# Substitutions in an antibody Fv modelled against a DUF4031 domain-containing protein

The target was a bacterial DUF4031 domain-containing protein.

Target sequence: MAVYVDPIREHPPFHDGNTLWCHMIADTEEELHAMAERIGMRREWYQGDHYDLRPAGRELALAYGAQEMSMRAMARPIG

Starting Fv (heavy chain H: and light chain L:, each numbered sequentially): VH: QVQLVQSGAEVKKPGSSVKVSCKASGGNFSLSQFSWVRQAPGQGLEWMGGIAVHADSANYAQKFQGRVTITADESTSTAYMELSSLRSEDTAVYYCARRAIRTGSGYEVDIWGQGTMVTVSS VL: DIQMTQSPSTLSASVGDRVTITCRASQSISNALAWYQQKPGKAPKLLIYKASTLESGVPSRFSGSGSGTEFTLTISSLQPDDFATYYCQQAYTRSSTFGGGTKVEIK

Backbone model:
């Protein structure tokens, strides 16, 4: 099982005004949803291929075994 | 070295509501996931619900769905549990507890508040 | 959802006895089982997680075993400090459940 997070970046504000987040992906959709649940994310926040994490969510994912990955590595070719 | 300190005992009438606070000190509050667990006199432990603070994401035991609201306030490092439409069988000690944060852990809790006695009587 | 059946509900023992407490889950929870100790008027204290891993500071006379649906807590040689009520908890899902408890009393 491998779950990955990229660095926190500043982005244009979301609906809630949050400007700081990263992306979380995984080798399988099943692994991704398992980690999301583990850190308390709701399933409806799934973006079709990732979850968006605030800084504290990123720290929790890392504490539960997620691996760091660069933004370039996240934008991978078709798999 | 996280510590959880809960609000004091309460005596409530049937039909009213109670809101119990759980102030956390030490650690990073935003990383915390809290559970609320109650224990009626002479009875076992009953999970009521929990919250992941960073996500503002609460979930509830089916038995309490619609009567319980769990929240957290990051500015005061305090979690809350509010139980409405109280009845005599809600008389219990109410605990907050923090989920262990470590690689490979499940949903066990490693730090407990001291408990808050809530008595519901006329 | 996942029911936890704990036995016995009460157990009388003497200092030095070996004590075994059993917990059964209604469906497999892998090794996601925790044990807690609670003394009168006090909050529960985590003893064991992942079925067999001792929490820091817990005496080695406590041990846990099992996986799937059947789990045990063993106290190898009961001490005066061990008279308490013990609870298992399935820690497999976010909506956790506890066993009914086992009160360990002095014989």
């Amino acid at each position: 099982m491998a779950v990955y997070v990229d660095p926190i970046r500043e982005h244009p504000p979301f609906h809630d005004g949050n400007t700081l987040w990263c992306h979380m992906i995984a080798d399988t959709e099943e692994e991704l949803h398992a980690m999301a649940e583990r850190i308390g994310m709701r399933r409806e926040w799934y973006q079709g291929d990732h979850y968006d994490l605030r800084p504290a969510g990123r720290e929790l994912a890392l504490a539960y075994g997620a691996q760091e990955m660069s933004m370039r590595a996240m934008a991978r070719p078709i798999g | 070295q996280v510590q959880l300190v809960q609000s004091g005992a309460e005596v409530k009438k049937p039909g009213s509501s109670v809101k119990v606070s759980c102030k956390a000190s030490g650690g990073n509050f935003s990383l915390s996931q809290f559970s609320w667990v109650r224990q009626a006199p002479g009875q076992g432990l009953e999970w009521m619900g929990g919250i992941a603070v960073h996500a503002d994401s609460a979930n509830y035991a089916q038995k309490f769905q619609g009567r319980v609201t769990i929240t957290a306030d990051e500015s005061t490092s305090t979690a809350y549990m509010e139980l409405s439409s109280l009845r005599s069988e809600d008389t219990a000690v109410y605990y907050c507890a923090r989920r262990a944060i470590r690689t490979g852990s499940g949903y066990e809790v490693d730090i407990w508040g001291q408990g808050t006695m809530v008595t519901v009587s006329s | 959802d996942i029911q936890m059946t704990q036995s016995p509900s009460t157990l009388s023992a003497s200092v030095g006895d070996r004590v075994t407490i059993t917990c059964r889950a209604s469906q497999s929870i892998s090794n996601a089982l925790a044990w807690y100790q609670q003394k009168p008027g006090k909050a529960p204290k985590l003893l064991i997680y992942k079925a067999s891993t001792l929490e820091s500071g817990v005496p080695s006379r406590f041990s846990g075993s099992g996986s799937g649906t059947e789990f045990t807590l063993t106290i190898s040689s009961l001490q005066p400090d061990d008279f308490a009520t013990y609870y298992c908890q399935q820690a497999y899902t976010r909506s956790s459940t506890f066993g009914g408890g086992t009160k360990v009393e002095i014989k």

All structures and binding effects were computed, and would need to be confirmed by experiment.

## Mutant 1: H:I101L and H:S105D

With H:I101L and H:S105D, predicted binding was reduced. In the baseline, these CDR-H3 residues had rested against target L60 and made a backbone hydrogen bond to target R38, respectively. The mutant could not be placed reliably, leaving no sign that aspartate benefited from the nearby arginine.

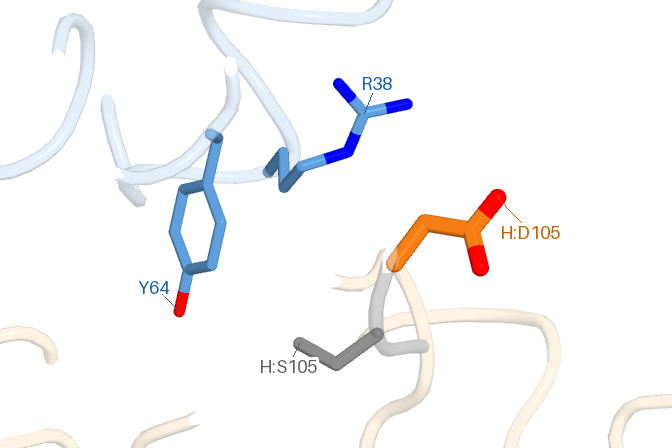
H:S105D near target R38 and Y64, with the old side chain gray, the new one orange and target residues blue. Here and below, any dashes link polar atoms that lie close in one sampled model; only those that persist from model to model count as bonds in the text.

## Mutant 2: H:S30T and H:S105P

The H:S30T, H:S105P mutant was predicted to bind more weakly, and its position on the target was uncertain. H:S30 in CDR-H1 had only grazed target A56. Proline restricts the backbone and lacks an amide hydrogen, so it may have disturbed the bond from H:105 to target R38.

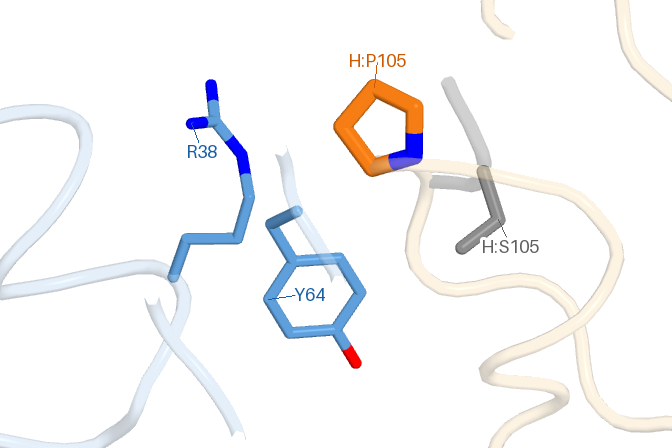
H:S105P beside target R38 and Y64.

## Mutant 3: H:S57M and H:T103V

Combining H:S57M with H:T103V greatly reduced predicted binding. H:S57 in CDR-H2 had hydrogen-bonded to the backbone of target G40, and H:T103 in CDR-H3 to that of A63. Both hydroxyls were removed, but without a dependable model neither loss could be singled out.

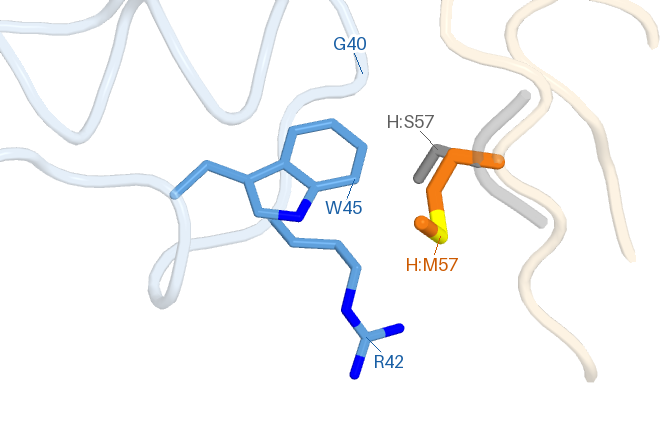
H:S57M with target G40, R42 and W45.

## Mutant 4: H:A58L, H:A100D and L:R94S

H:A58L, H:A100D and L:R94S together gave much weaker predicted binding and no trustworthy complex. The alanines had bonded through their backbones to target R42 and Y64, respectively, while L:R94 in CDR-L3 lay against G40. Larger side chains may have hindered those close backbone approaches.

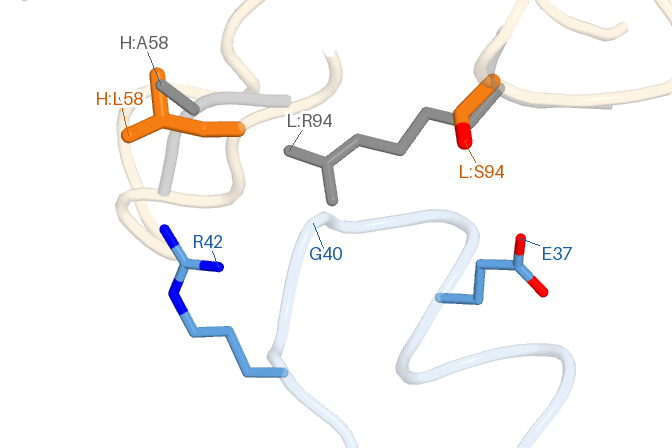
L:R94S and H:A58L, overlaid on the baseline pose, with target E37, G40 and R42.

## Mutant 5: H:A52G and H:S105F

Predicted binding fell sharply with H:A52G and H:S105F. Glycine removed the CDR-H2 methyl group that had sat against target G40, and phenylalanine added bulk beside R38. Either could have spoiled the fit, though no reliable placement emerged to show it.

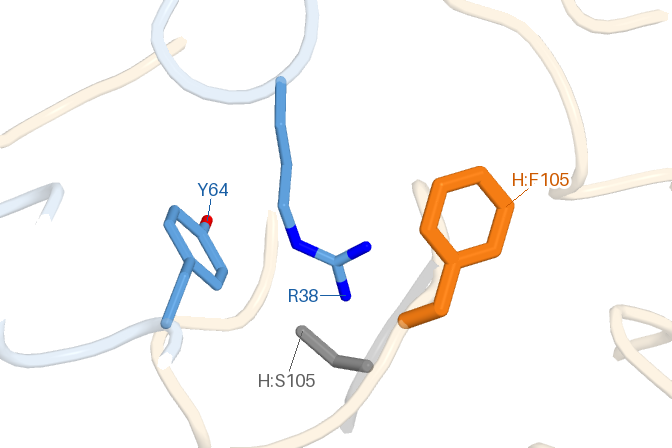
H:S105F, overlaid on the baseline pose, near target R38 and Y64.

## Mutant 6: H:T103P and H:S105A

The pair H:T103P and H:S105A improved predicted binding and became the baseline. H:A105 kept the backbone hydrogen bond to target R38 and added contact with Y64. H:P103 gave up the threonine's bonds to target A63 and only brushed A63 and Y64. A methyl group suited to the tyrosine ring, or a stiffer loop, may have outweighed that loss.

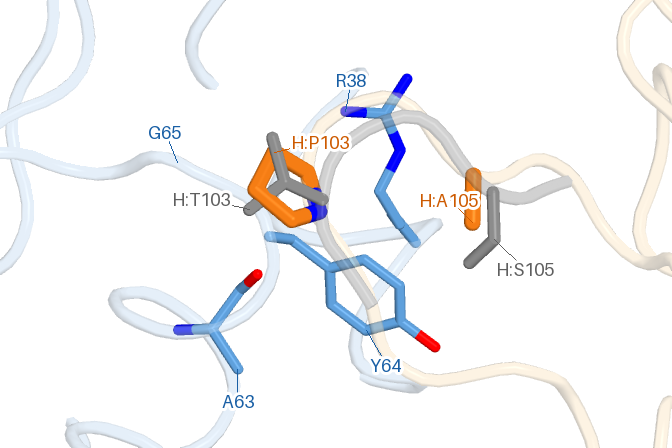
H:S105A and H:T103P with target R38, A63, Y64 and G65.

## Mutant 7: H:Q33E, H:R99D and L:R94N

A mutant carrying H:Q33E, H:R99D and L:R94N was predicted to bind far more weakly and could not be positioned with confidence. H:Q33 in CDR-H1 had hydrogen-bonded to target Y64 and the R38 backbone while contacting I39 and L60. H:R99 had also bonded to that backbone, despite the like charge of R38, and L:R94 had touched G40. Glutamate probably suited the H:33 site poorly, since it cannot donate a side-chain hydrogen bond and is costly to bury.

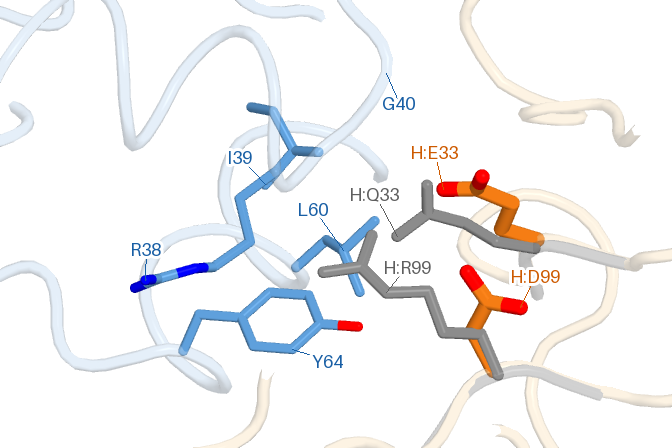
H:Q33E and H:R99D, overlaid on the baseline pose, with target R38, I39, G40, L60 and Y64.

## Mutant 8: H:A58E and H:I101F

H:A58E with H:I101F markedly reduced predicted binding. The original residues had supplied a backbone bond to target R42 and nonpolar contact with L60, respectively. Glutamate might have been expected to complement R42, but the model was too uncertain to assign new contacts.

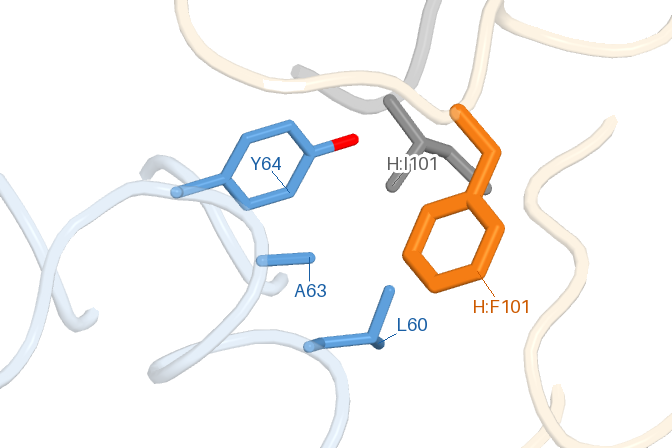
H:I101F near target L60, A63 and Y64.

## Mutant 9: H:R99I, H:I101V and H:G104L

Three CDR-H3 substitutions, H:R99I, H:I101V and H:G104L, lowered predicted binding substantially. H:I99 lost the arginine's interactions with target R38, which H:Y107 now contacted, and H:V101 still met L60. H:L104 skimmed only Y64, whereas glycine had skimmed R38 too. The contacts did not clearly explain so large a drop; the loop may have depended on glycine's flexibility.

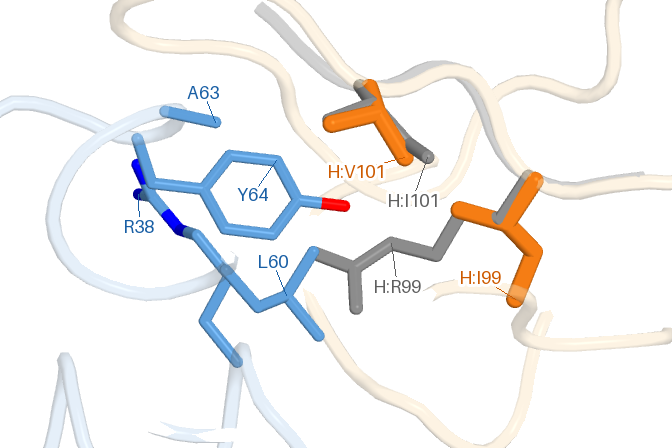
H:I101V and H:R99I with target R38, L60, A63 and Y64.

## Mutant 10: H:H54K and H:P103A

Predicted binding was much reduced by H:H54K and H:P103A, with no credible binding mode. H:H54 in CDR-H2 had hydrogen-bonded to the target I39 backbone and fitted against A56 and G57, whereas H:P103 was peripheral. A flexible, charged lysine was plausibly a poor substitute for the compact ring.

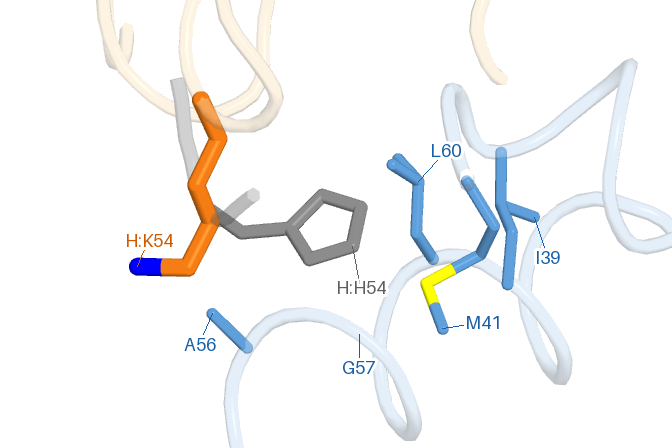
H:H54K with target I39, M41, A56, G57 and L60.

## Mutant 11: H:Y107F and H:V109F

With H:Y107F and H:V109F in CDR-H3, the Fv was predicted to bind more tightly, and both were carried forward. H:107 traded a hydrogen bond to the target E37 backbone for ring packing against E37 and R38; H:109 had no persistent target contact before or after. L:R94 gained a salt bridge to E37, and H:Q33 a bond to the G40 backbone. H:R99 lost its contacts with R38, possibly easing charge repulsion.

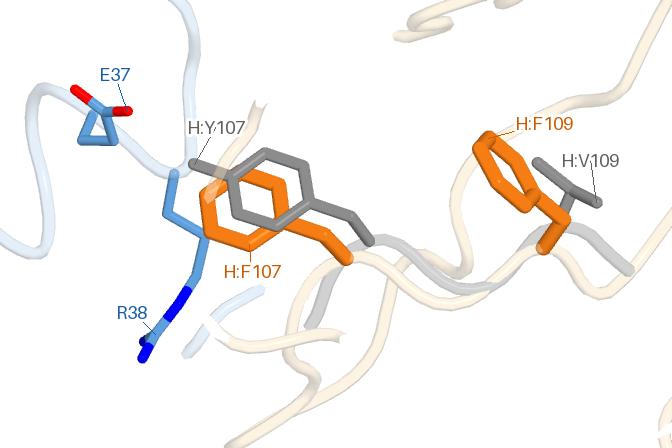
H:Y107F and H:V109F with target E37 and R38.

## Mutant 12: H:L31Q and H:G104Y

H:L31Q and H:G104Y caused a large loss of predicted binding and left the placement unresolved. H:L31 in CDR-H1 had covered target A56, E59 and L60, a largely nonpolar helical patch probably less suited to glutamine. H:G104 had by now formed a backbone-to-backbone hydrogen bond with Y64, which a bulky residue may have disrupted.

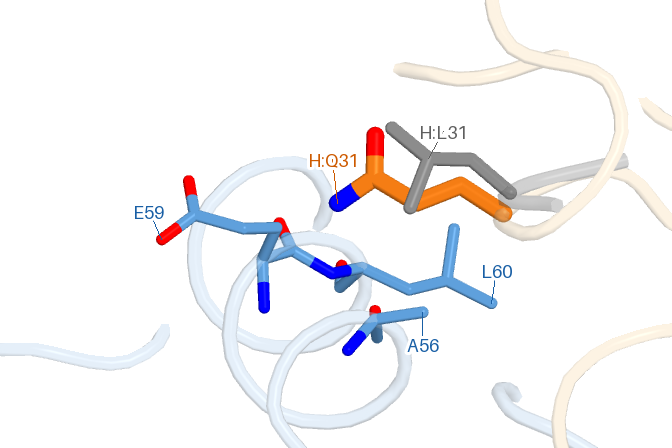
H:L31Q, overlaid on the baseline pose, with target A56, E59 and L60.

## Mutant 13: H:S30L, H:A55V and H:R99L

Predicted binding was improved by H:S30L, H:A55V and H:R99L, which entered the baseline. H:L30 turned a glancing contact with target A56 into packing, H:V55 in CDR-H2 stayed against W45, and H:99 remained at the fringe of Y64. H:I101 gained contact with Y64, and L:R94 exchanged packing against E37 for bonds to the E37 and R38 backbones. H:Q33 and H:S57 lost their bonds to G40. Added nonpolar contact was a plausible source of the gain.

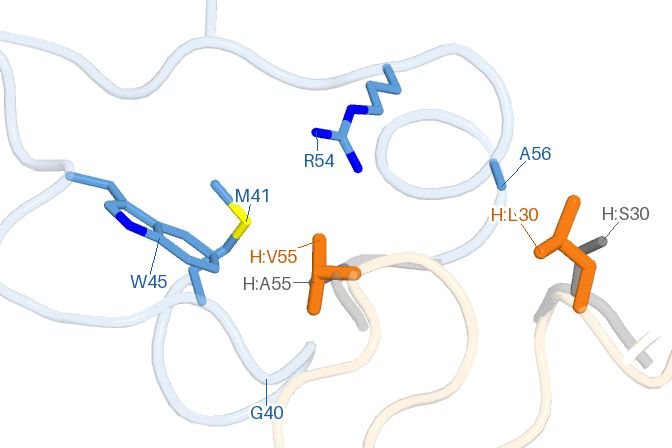
H:A55V and H:S30L with target G40, M41, W45, R54 and A56.

## Mutant 14: H:I101F and L:T93I

The H:I101F, L:T93I mutant was predicted to bind more weakly. Phenylalanine met target L60 and Y64 just as isoleucine had, and L:93 in CDR-L3 lost only a faint contact with E37. These small differences did not account for the result.

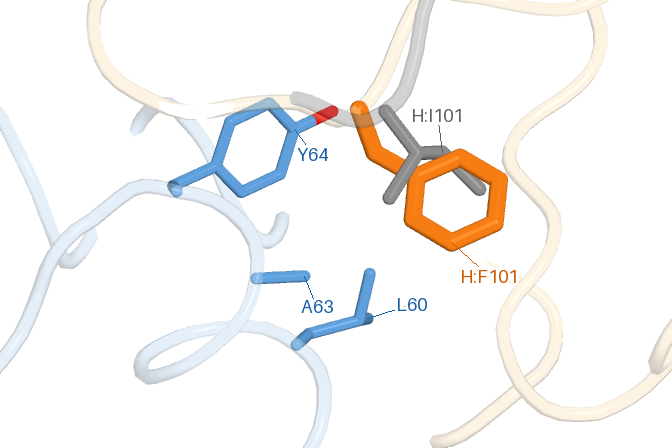
H:I101F against target L60, A63 and Y64.

## Mutant 15: H:F34L and L:R94V

H:F34L and L:R94V left predicted binding essentially unchanged and were not retained. H:34 in CDR-H1 had no lasting target contact in either form. L:V94 lost the arginine's hydrogen bonds to target E37 and R38 and merely grazed E37, while H:Q33 regained its bond to G40. The lost bonds thus appeared dispensable or replaceable.

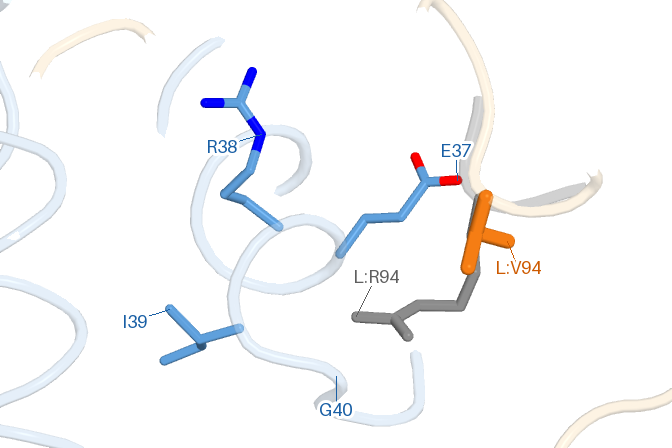
L:R94V with target E37, R38, I39 and G40.

## Final design and target preferences

Mutant 13 was the best design, with a confidently modelled interface and far stronger predicted binding than the starting Fv. It carried H:S30L, H:A55V, H:R99L, H:T103P, H:S105A, H:Y107F and H:V109F.

Final sequence: VH: QVQLVQSGAEVKKPGSSVKVSCKASGGNFLLSQFSWVRQAPGQGLEWMGGIAVHVDSANYAQKFQGRVTITADESTSTAYMELSSLRSEDTAVYYCARLAIRPGAGFEFDIWGQGTMVTVSS VL: DIQMTQSPSTLSASVGDRVTITCRASQSISNALAWYQQKPGKAPKLLIYKASTLESGVPSRFSGSGSGTEFTLTISSLQPDDFATYYCQQAYTRSSTFGGGTKVEIK

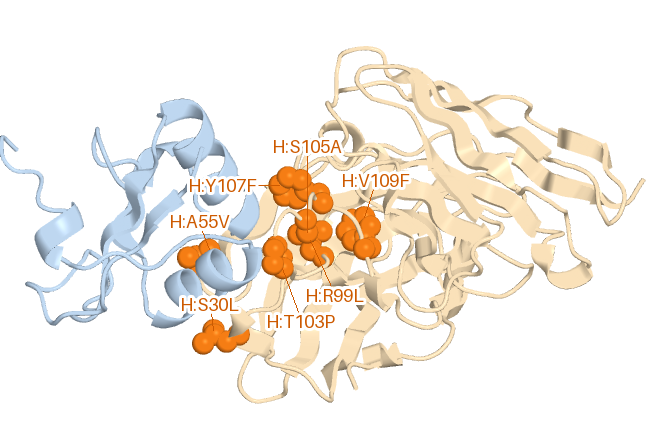
The final complex, with the target pale blue, the Fv pale orange and side chains differing from the start as orange spheres.

Because substitutions were always combined, preferences at single positions remained inferences. The predictions favored nonpolar side chains over the target's hydrophobic surfaces: H:L30 and H:L31 at the A56–L60 patch, H:I101 at L60 and Y64, H:V55 at W45 and H:F107 along E37 and R38. They also favored keeping H:Q33 and H:H54 to hydrogen-bond with the R38 and I39 backbones, and H:S57 to bond with R42.

Small residues were preferred at close approaches: H:A52 at target G40, and H:A58, H:A100, H:G104 and H:A105, whose backbones bonded to R42, Y64 or R38. The predictions argued against bulk at these sites and against replacing H:I101. Every mutant that added an acidic residue had reduced predicted binding, despite the target's arginines, and neither H:99 nor L:94 appeared to require arginine.